Side-chain swaps in a nanobody against a bacterial MerR-type protein

The starting design was a nanobody modelled against a largely helical patch of a bacterial HTH merR-type domain-containing protein. Every structure and effect described here was computed, and none was confirmed by experiment.

Target sequence: MTEFTVTRAGVKRGELARRSGCNPETIRYYETTGLLPEPARTEAGHRLYSEADQSRLRFILRSRELDFTLAEIRGLLSLVDDGDYSCAEIHALTANHLKSVSRKISDLRTLERTLKRISSECAKGNEPDCPIIDALAGPAIG

Starting nanobody, numbered sequentially like the target: QVQLVESGGGLVQAEGSLRLSCLVSGDTSDDLAMGWYRQAPGKQREFVARIYDTGVTHYADSVRGRFTISKDNSKKTLYLQMGSLQPEDTAVYYCRLDDLGTYWGQGTQVTVSS

The nanobody's framework Tyr37 and Phe47 lay against target Asp82, which formed salt bridges with binder Arg50 and Arg96. In CDR2, Arg50, Tyr52, Val56 and His58 surrounded target Glu89, and His58 hydrogen-bonded to target Asp84. CDR3 reached target Arg74 and Ser78.

The first mutant swapped Tyr52 to Trp and Asp98 to Ile, and was predicted to outperform the starting design. The larger ring kept the hydrogen bond to target Glu89 and exchanged target Ala92 for Gly75 and Leu79. Ile98 gave up a hydrogen bond to target Ser78 and leaned on Arg74. Added nonpolar contact may have helped, and both swaps were kept.

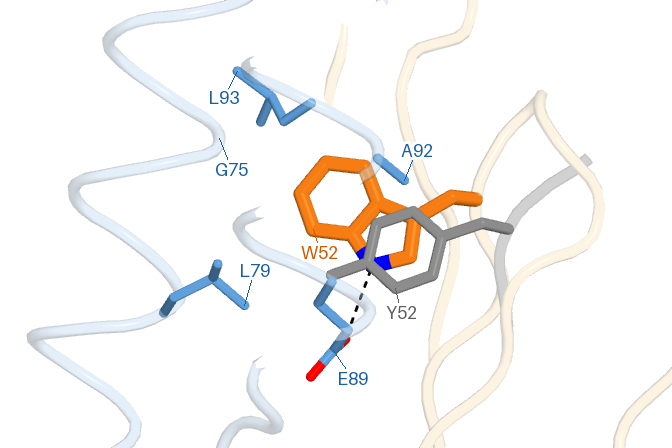
Tyr52 to Trp near target Leu79, Glu89 and Leu93, with the old side chain gray, the new one orange and target residues blue. Throughout, dashed lines are the polar contacts of just the one model drawn; the text counts only contacts that most of the models share.

Swapping Ile98 to Met and Leu100 to Asp gave a predicted binder about as tight as the best design so far. Met98 moved from target Arg74 to Ser78. Position 100 still hydrogen-bonded to Arg74 through its backbone, which needs no particular side chain. Neither swap was kept.

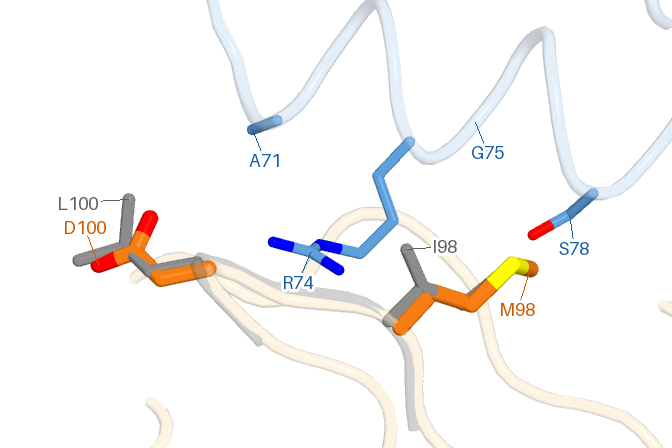
Ile98 to Met and Leu100 to Asp near target Arg74 and Ser78.

When Thr54 went to Ser and Gly101 to Leu, the best design so far was roughly matched in predicted binding, and stayed in place. Position 54, in CDR2, remained peripheral. Leu101 reached target Thr33, while binder Arg50 lost some contact with target Glu89.

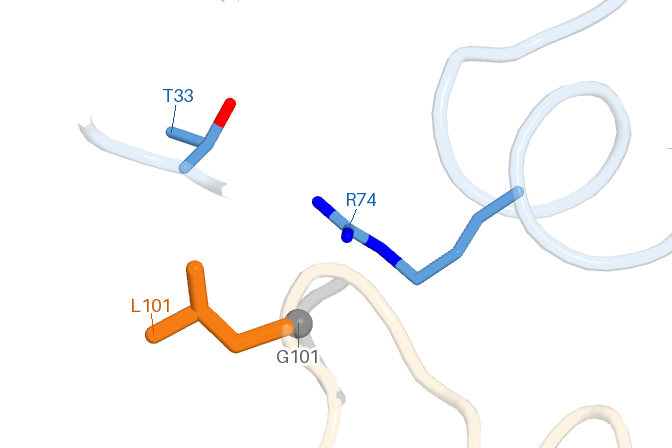
Gly101 to Leu near target Thr33 and Arg74.

With His58 to Lys and Leu100 to Ile, predicted affinity fell sharply, and the complex could not be modelled reliably. His58 had fitted against target Asp84, Tyr85, Ser86 and Glu89. A flexible lysine may replace that ring poorly despite its suitable charge, although Ile100 could also have contributed.

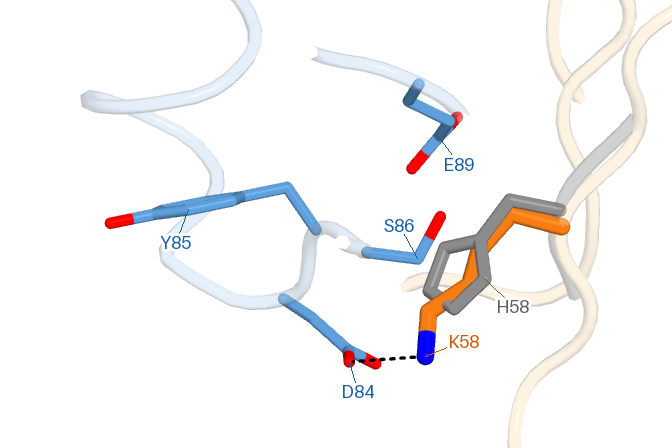
His58 to Lys near target Asp84, Tyr85, Ser86 and Glu89.

Swapping Trp52 to Arg, His58 to Lys, Arg96 to Leu and Ile98 to Trp made the modelled binder far less sticky. No dependable pose emerged. Two rings and the Arg96 salt bridge to target Asp82 went together, so no single cause could be identified.

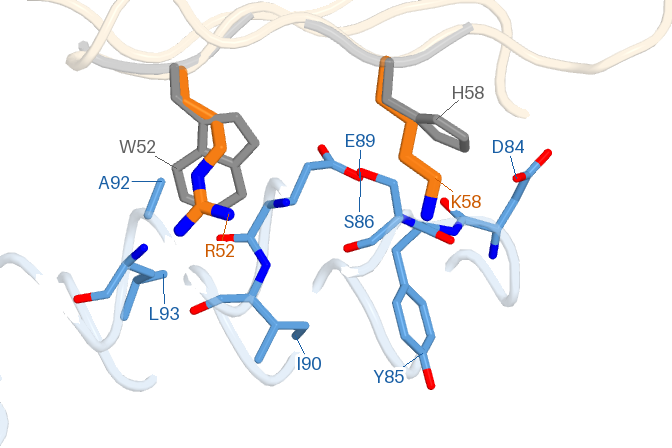
Trp52 to Arg and His58 to Lys, laid onto the earlier pose, near target Asp84, Glu89 and Leu93.

The CDR3 pair Asp99 to Ser and Leu100 to Val was predicted to outperform the best design so far, and was carried forward. Ser99 still only grazed target Ala71 and Arg74, and Val100 kept the backbone bond to Arg74. The contacts did not explain the gain.

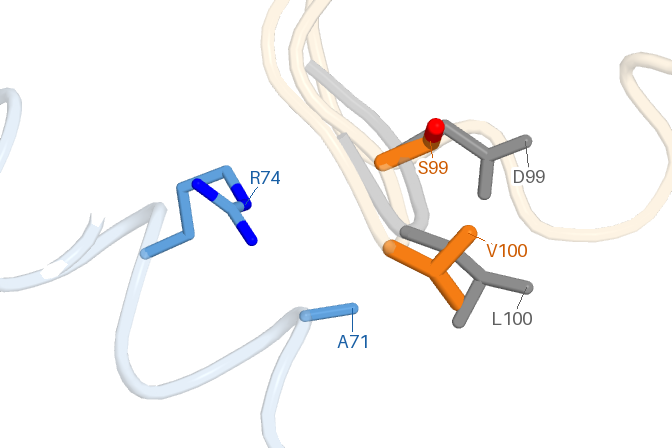
Asp99 to Ser and Leu100 to Val near target Ala71 and Arg74.

The mutant combining Thr54 to Ser, His58 to Phe, Ser99 to Glu and Gly101 to Glu was a looser predicted binder. Phenylalanine cannot form histidine's hydrogen bond to target Asp84, and it lay against Ala88 and Glu89 instead. The pose shifted, taking binder Tyr37 from target Asp82 to Asp84, which suggested that His58 helped set the register. Neither glutamate formed a salt bridge.

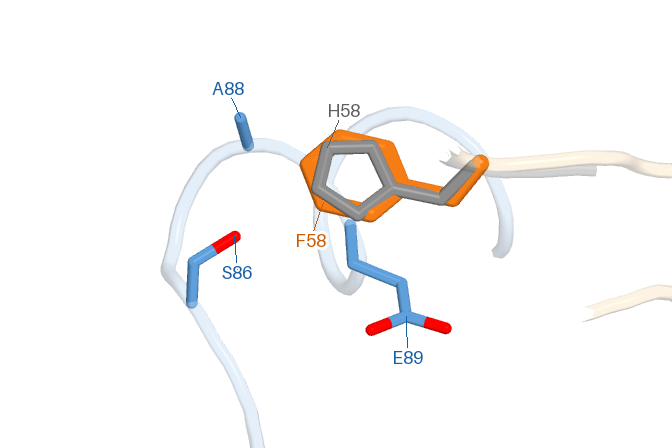
His58 to Phe, with the old binder laid onto the new pose, near target Ser86, Ala88 and Glu89.

Once Leu32 went to Ile, Arg50 to Lys, Arg96 to Asp and Val100 to Ile, the best design so far remained much the better predicted binder. The mutant's placement was uncertain. Arg50 had bridged target Asp82 and Glu89 and bonded to the Asp84 backbone, a network lysine would probably struggle to reproduce. Asp96 also put a negative charge where Asp82 had met a positive one.

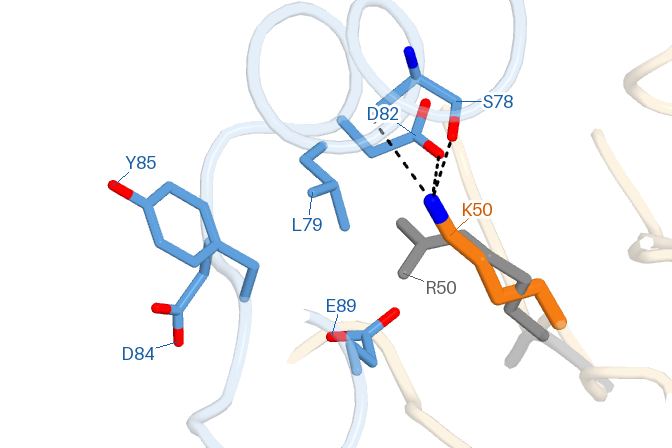
Arg50 to Lys near target Asp82, Asp84 and Glu89.

With Val56 to Ser, Arg96 to Tyr, Val100 to Asp and Gly101 to Lys, computed affinity dropped steeply and no trustworthy pose remained. Serine offered less nonpolar surface to target Ala88 and Glu89, and tyrosine could not form a salt bridge with Asp82. Either loss may have mattered.

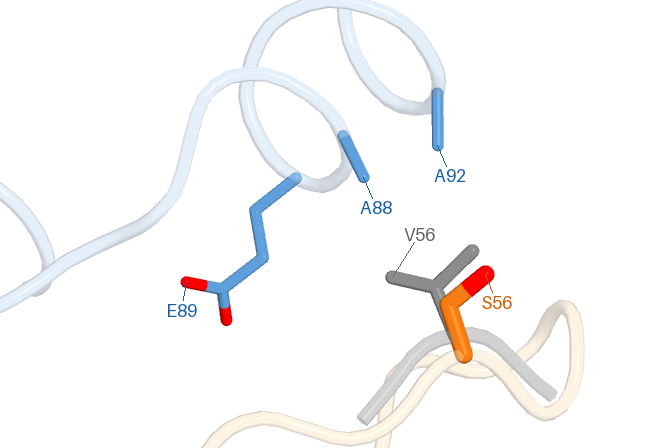
Val56 to Ser, laid onto the earlier pose, near target Ala88, Glu89 and Ala92.

Swapping Leu32 to Val, Ala33 to Leu, Asp53 to Asn and Gly101 to Tyr made the modelled binder stickier, and all four were kept. In CDR1, Val32 settled against target Ala71, and Leu33 began to brush Gly75 and Ser78. Tyr101 reached target Thr33, while Asn53 made no lasting contact. The gain may have been shared, since Leu101 had reached Thr33 without evident benefit.

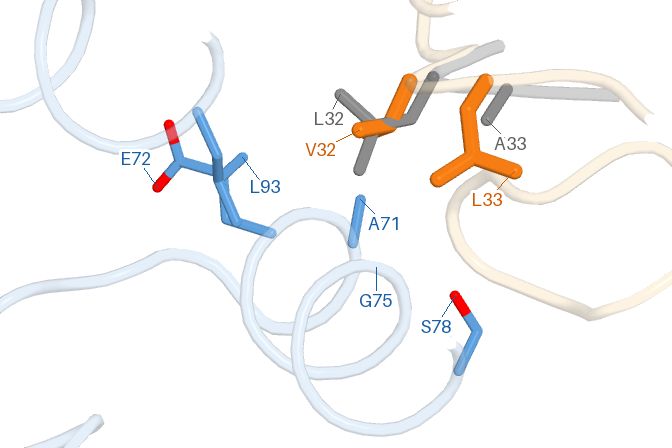
Leu32 to Val and Ala33 to Leu near target Ala71, Gly75 and Ser78.

The pair Ser99 to Gly and Tyr101 to Asp roughly matched the best design so far in predicted binding, and was not kept. Asp101 traded contact with target Thr33 for a salt bridge to Arg74. Position 99 lost a backbone bond to Arg74, and binder Arg96 its bridge to target Asp82, so gains and losses may have cancelled.

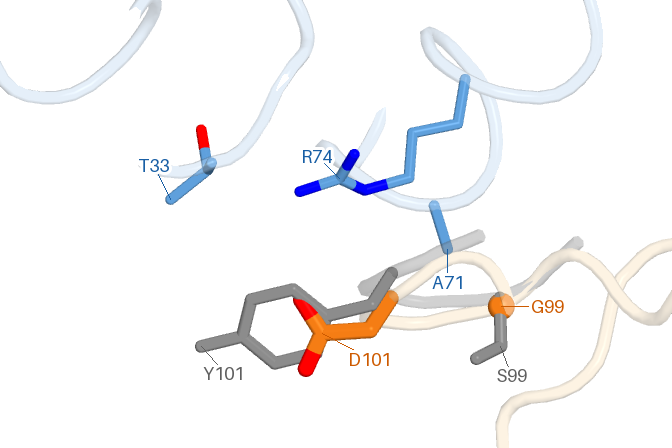
Ser99 to Gly and Tyr101 to Asp near target Thr33 and Arg74.

The mutant with Asp30 to Asn, Asp31 to Tyr, Trp52 to Ser and Val100 to Asp was a tighter predicted binder, and became the best design so far. Ser52 surrendered the ring's contacts, but binder Leu33 now lay against target Leu79 and Leu93, apparently taking over that hydrophobic patch. Asn30 and Tyr31 made little or no contact, and Asp100 kept the backbone bond to target Arg74.

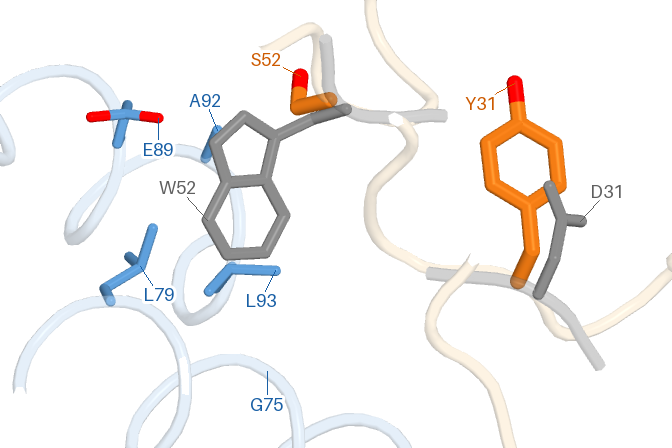
Trp52 to Ser and Asp31 to Tyr, with target Leu79, Glu89 and Leu93.

When Val32 went to Glu, Arg96 to Ser, Ile98 to Gln and Ser99 to Phe, the best design so far stayed the better predicted binder. Ser96 lost the bridge to target Asp82, Gln98 lost contact with Arg74, and Glu32 lay against acidic target Glu72. A new backbone bond from Phe99 to Arg74 apparently did not compensate.

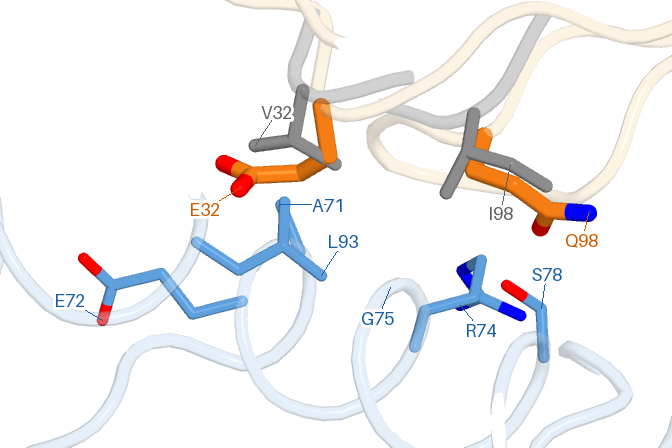
Val32 to Glu and Ile98 to Gln near target Ala71, Glu72, Arg74 and Ser78.

With Val32 to Ala, Arg50 to Tyr, Val56 to Ile and Ile98 to Val, predicted affinity fell a long way, leaving the pose unresolved. Three swaps only resized aliphatic side chains, so the likeliest cause was the loss of Arg50's salt bridges to target Asp82 and Glu89.

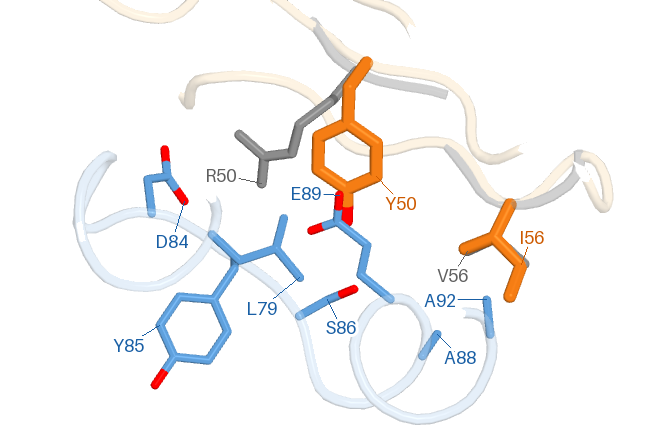
Arg50 to Tyr and Val56 to Ile, laid onto the earlier pose, near target Asp84, Ala88 and Glu89.

Swapping Leu33 to Asp and Arg96 to Asn made the modelled binder much less sticky, with no reliable pose. A carboxylate replaced the leucine that had covered target Gly75, Leu79 and Leu93, and target Asp82 lost a positive partner. Ser96 had accompanied a milder decline, hinting that Asp33 added to the damage.

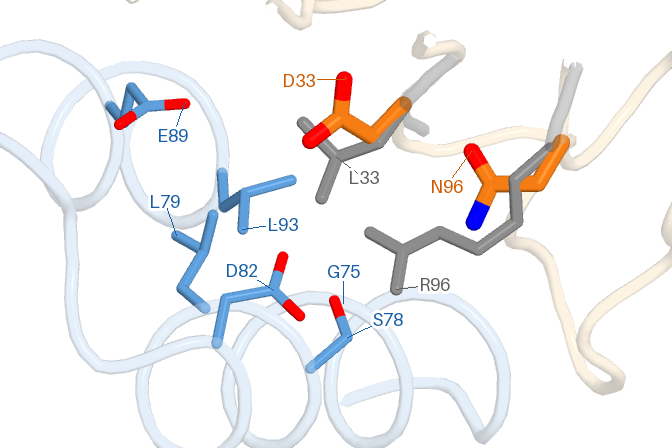
Leu33 to Asp and Arg96 to Asn, laid onto the earlier pose, near target Leu79, Asp82 and Leu93.

The set Ser29 to Val, Ser52 to Phe, Ile98 to Leu and Asp100 to Val was predicted to fall far short of the best design so far. Phe52 reached target Leu79, Glu89, Ala92 and Leu93, while binder Leu33 lost its hold on Gly75, Leu79 and Leu93, suggesting competition for one patch. Leu98 lost target Ser78, and Val29 stayed off the interface. The contacts did not fully explain so large a drop.

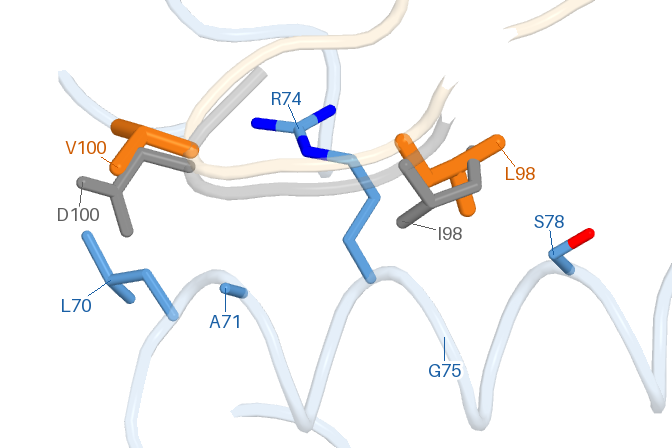
Ile98 to Leu and Asp100 to Val near target Arg74 and Ser78.

The best design overall was therefore the mutant that introduced Asn30, Tyr31, Ser52 and Asp100, retaining Val32, Leu33, Asn53, Ile98, Ser99 and Tyr101. It was predicted to bind far better than the starting design, with moderate confidence in its interface.

Final nanobody: QVQLVESGGGLVQAEGSLRLSCLVSGDTSNYVLMGWYRQAPGKQREFVARISNTGVTHYADSVRGRFTISKDNSKKTLYLQMGSLQPEDTAVYYCRLISDYTYWGQGTQVTVSS

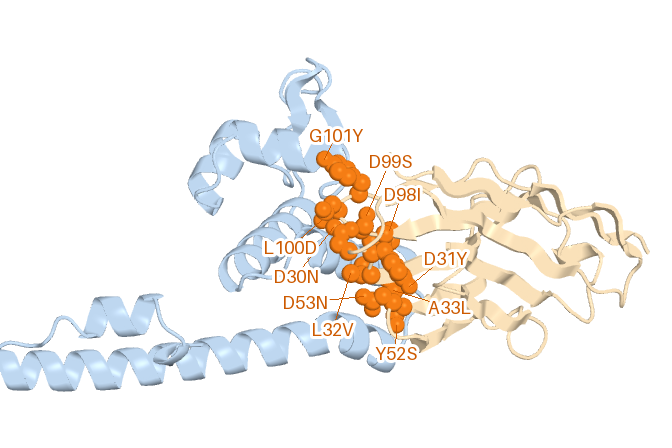
The final complex, with the target pale blue, the binder pale orange and side chains that differ from the start as orange spheres.

The predictions favored meeting the target's acidic Asp82, Asp84 and Glu89 with binder Arg50, Arg96 and His58, supported by the unchanged Tyr37 and Phe47. Every mutant replacing one of those first three fared worse, although always alongside other swaps. Target Leu79 and Leu93 appeared to want one hydrophobic partner, best supplied by binder Leu33 with a small residue at 52. Aliphatic side chains at binder positions 32, 56 and 98 covered target Ala71, Ala88 and Arg74, respectively. Position 100 bonded through its backbone, and 99 and 101 tolerated some variety. The predictions argued against losing the arginines or histidine, putting an acid at 33, or crowding Leu33 with a ring at 52.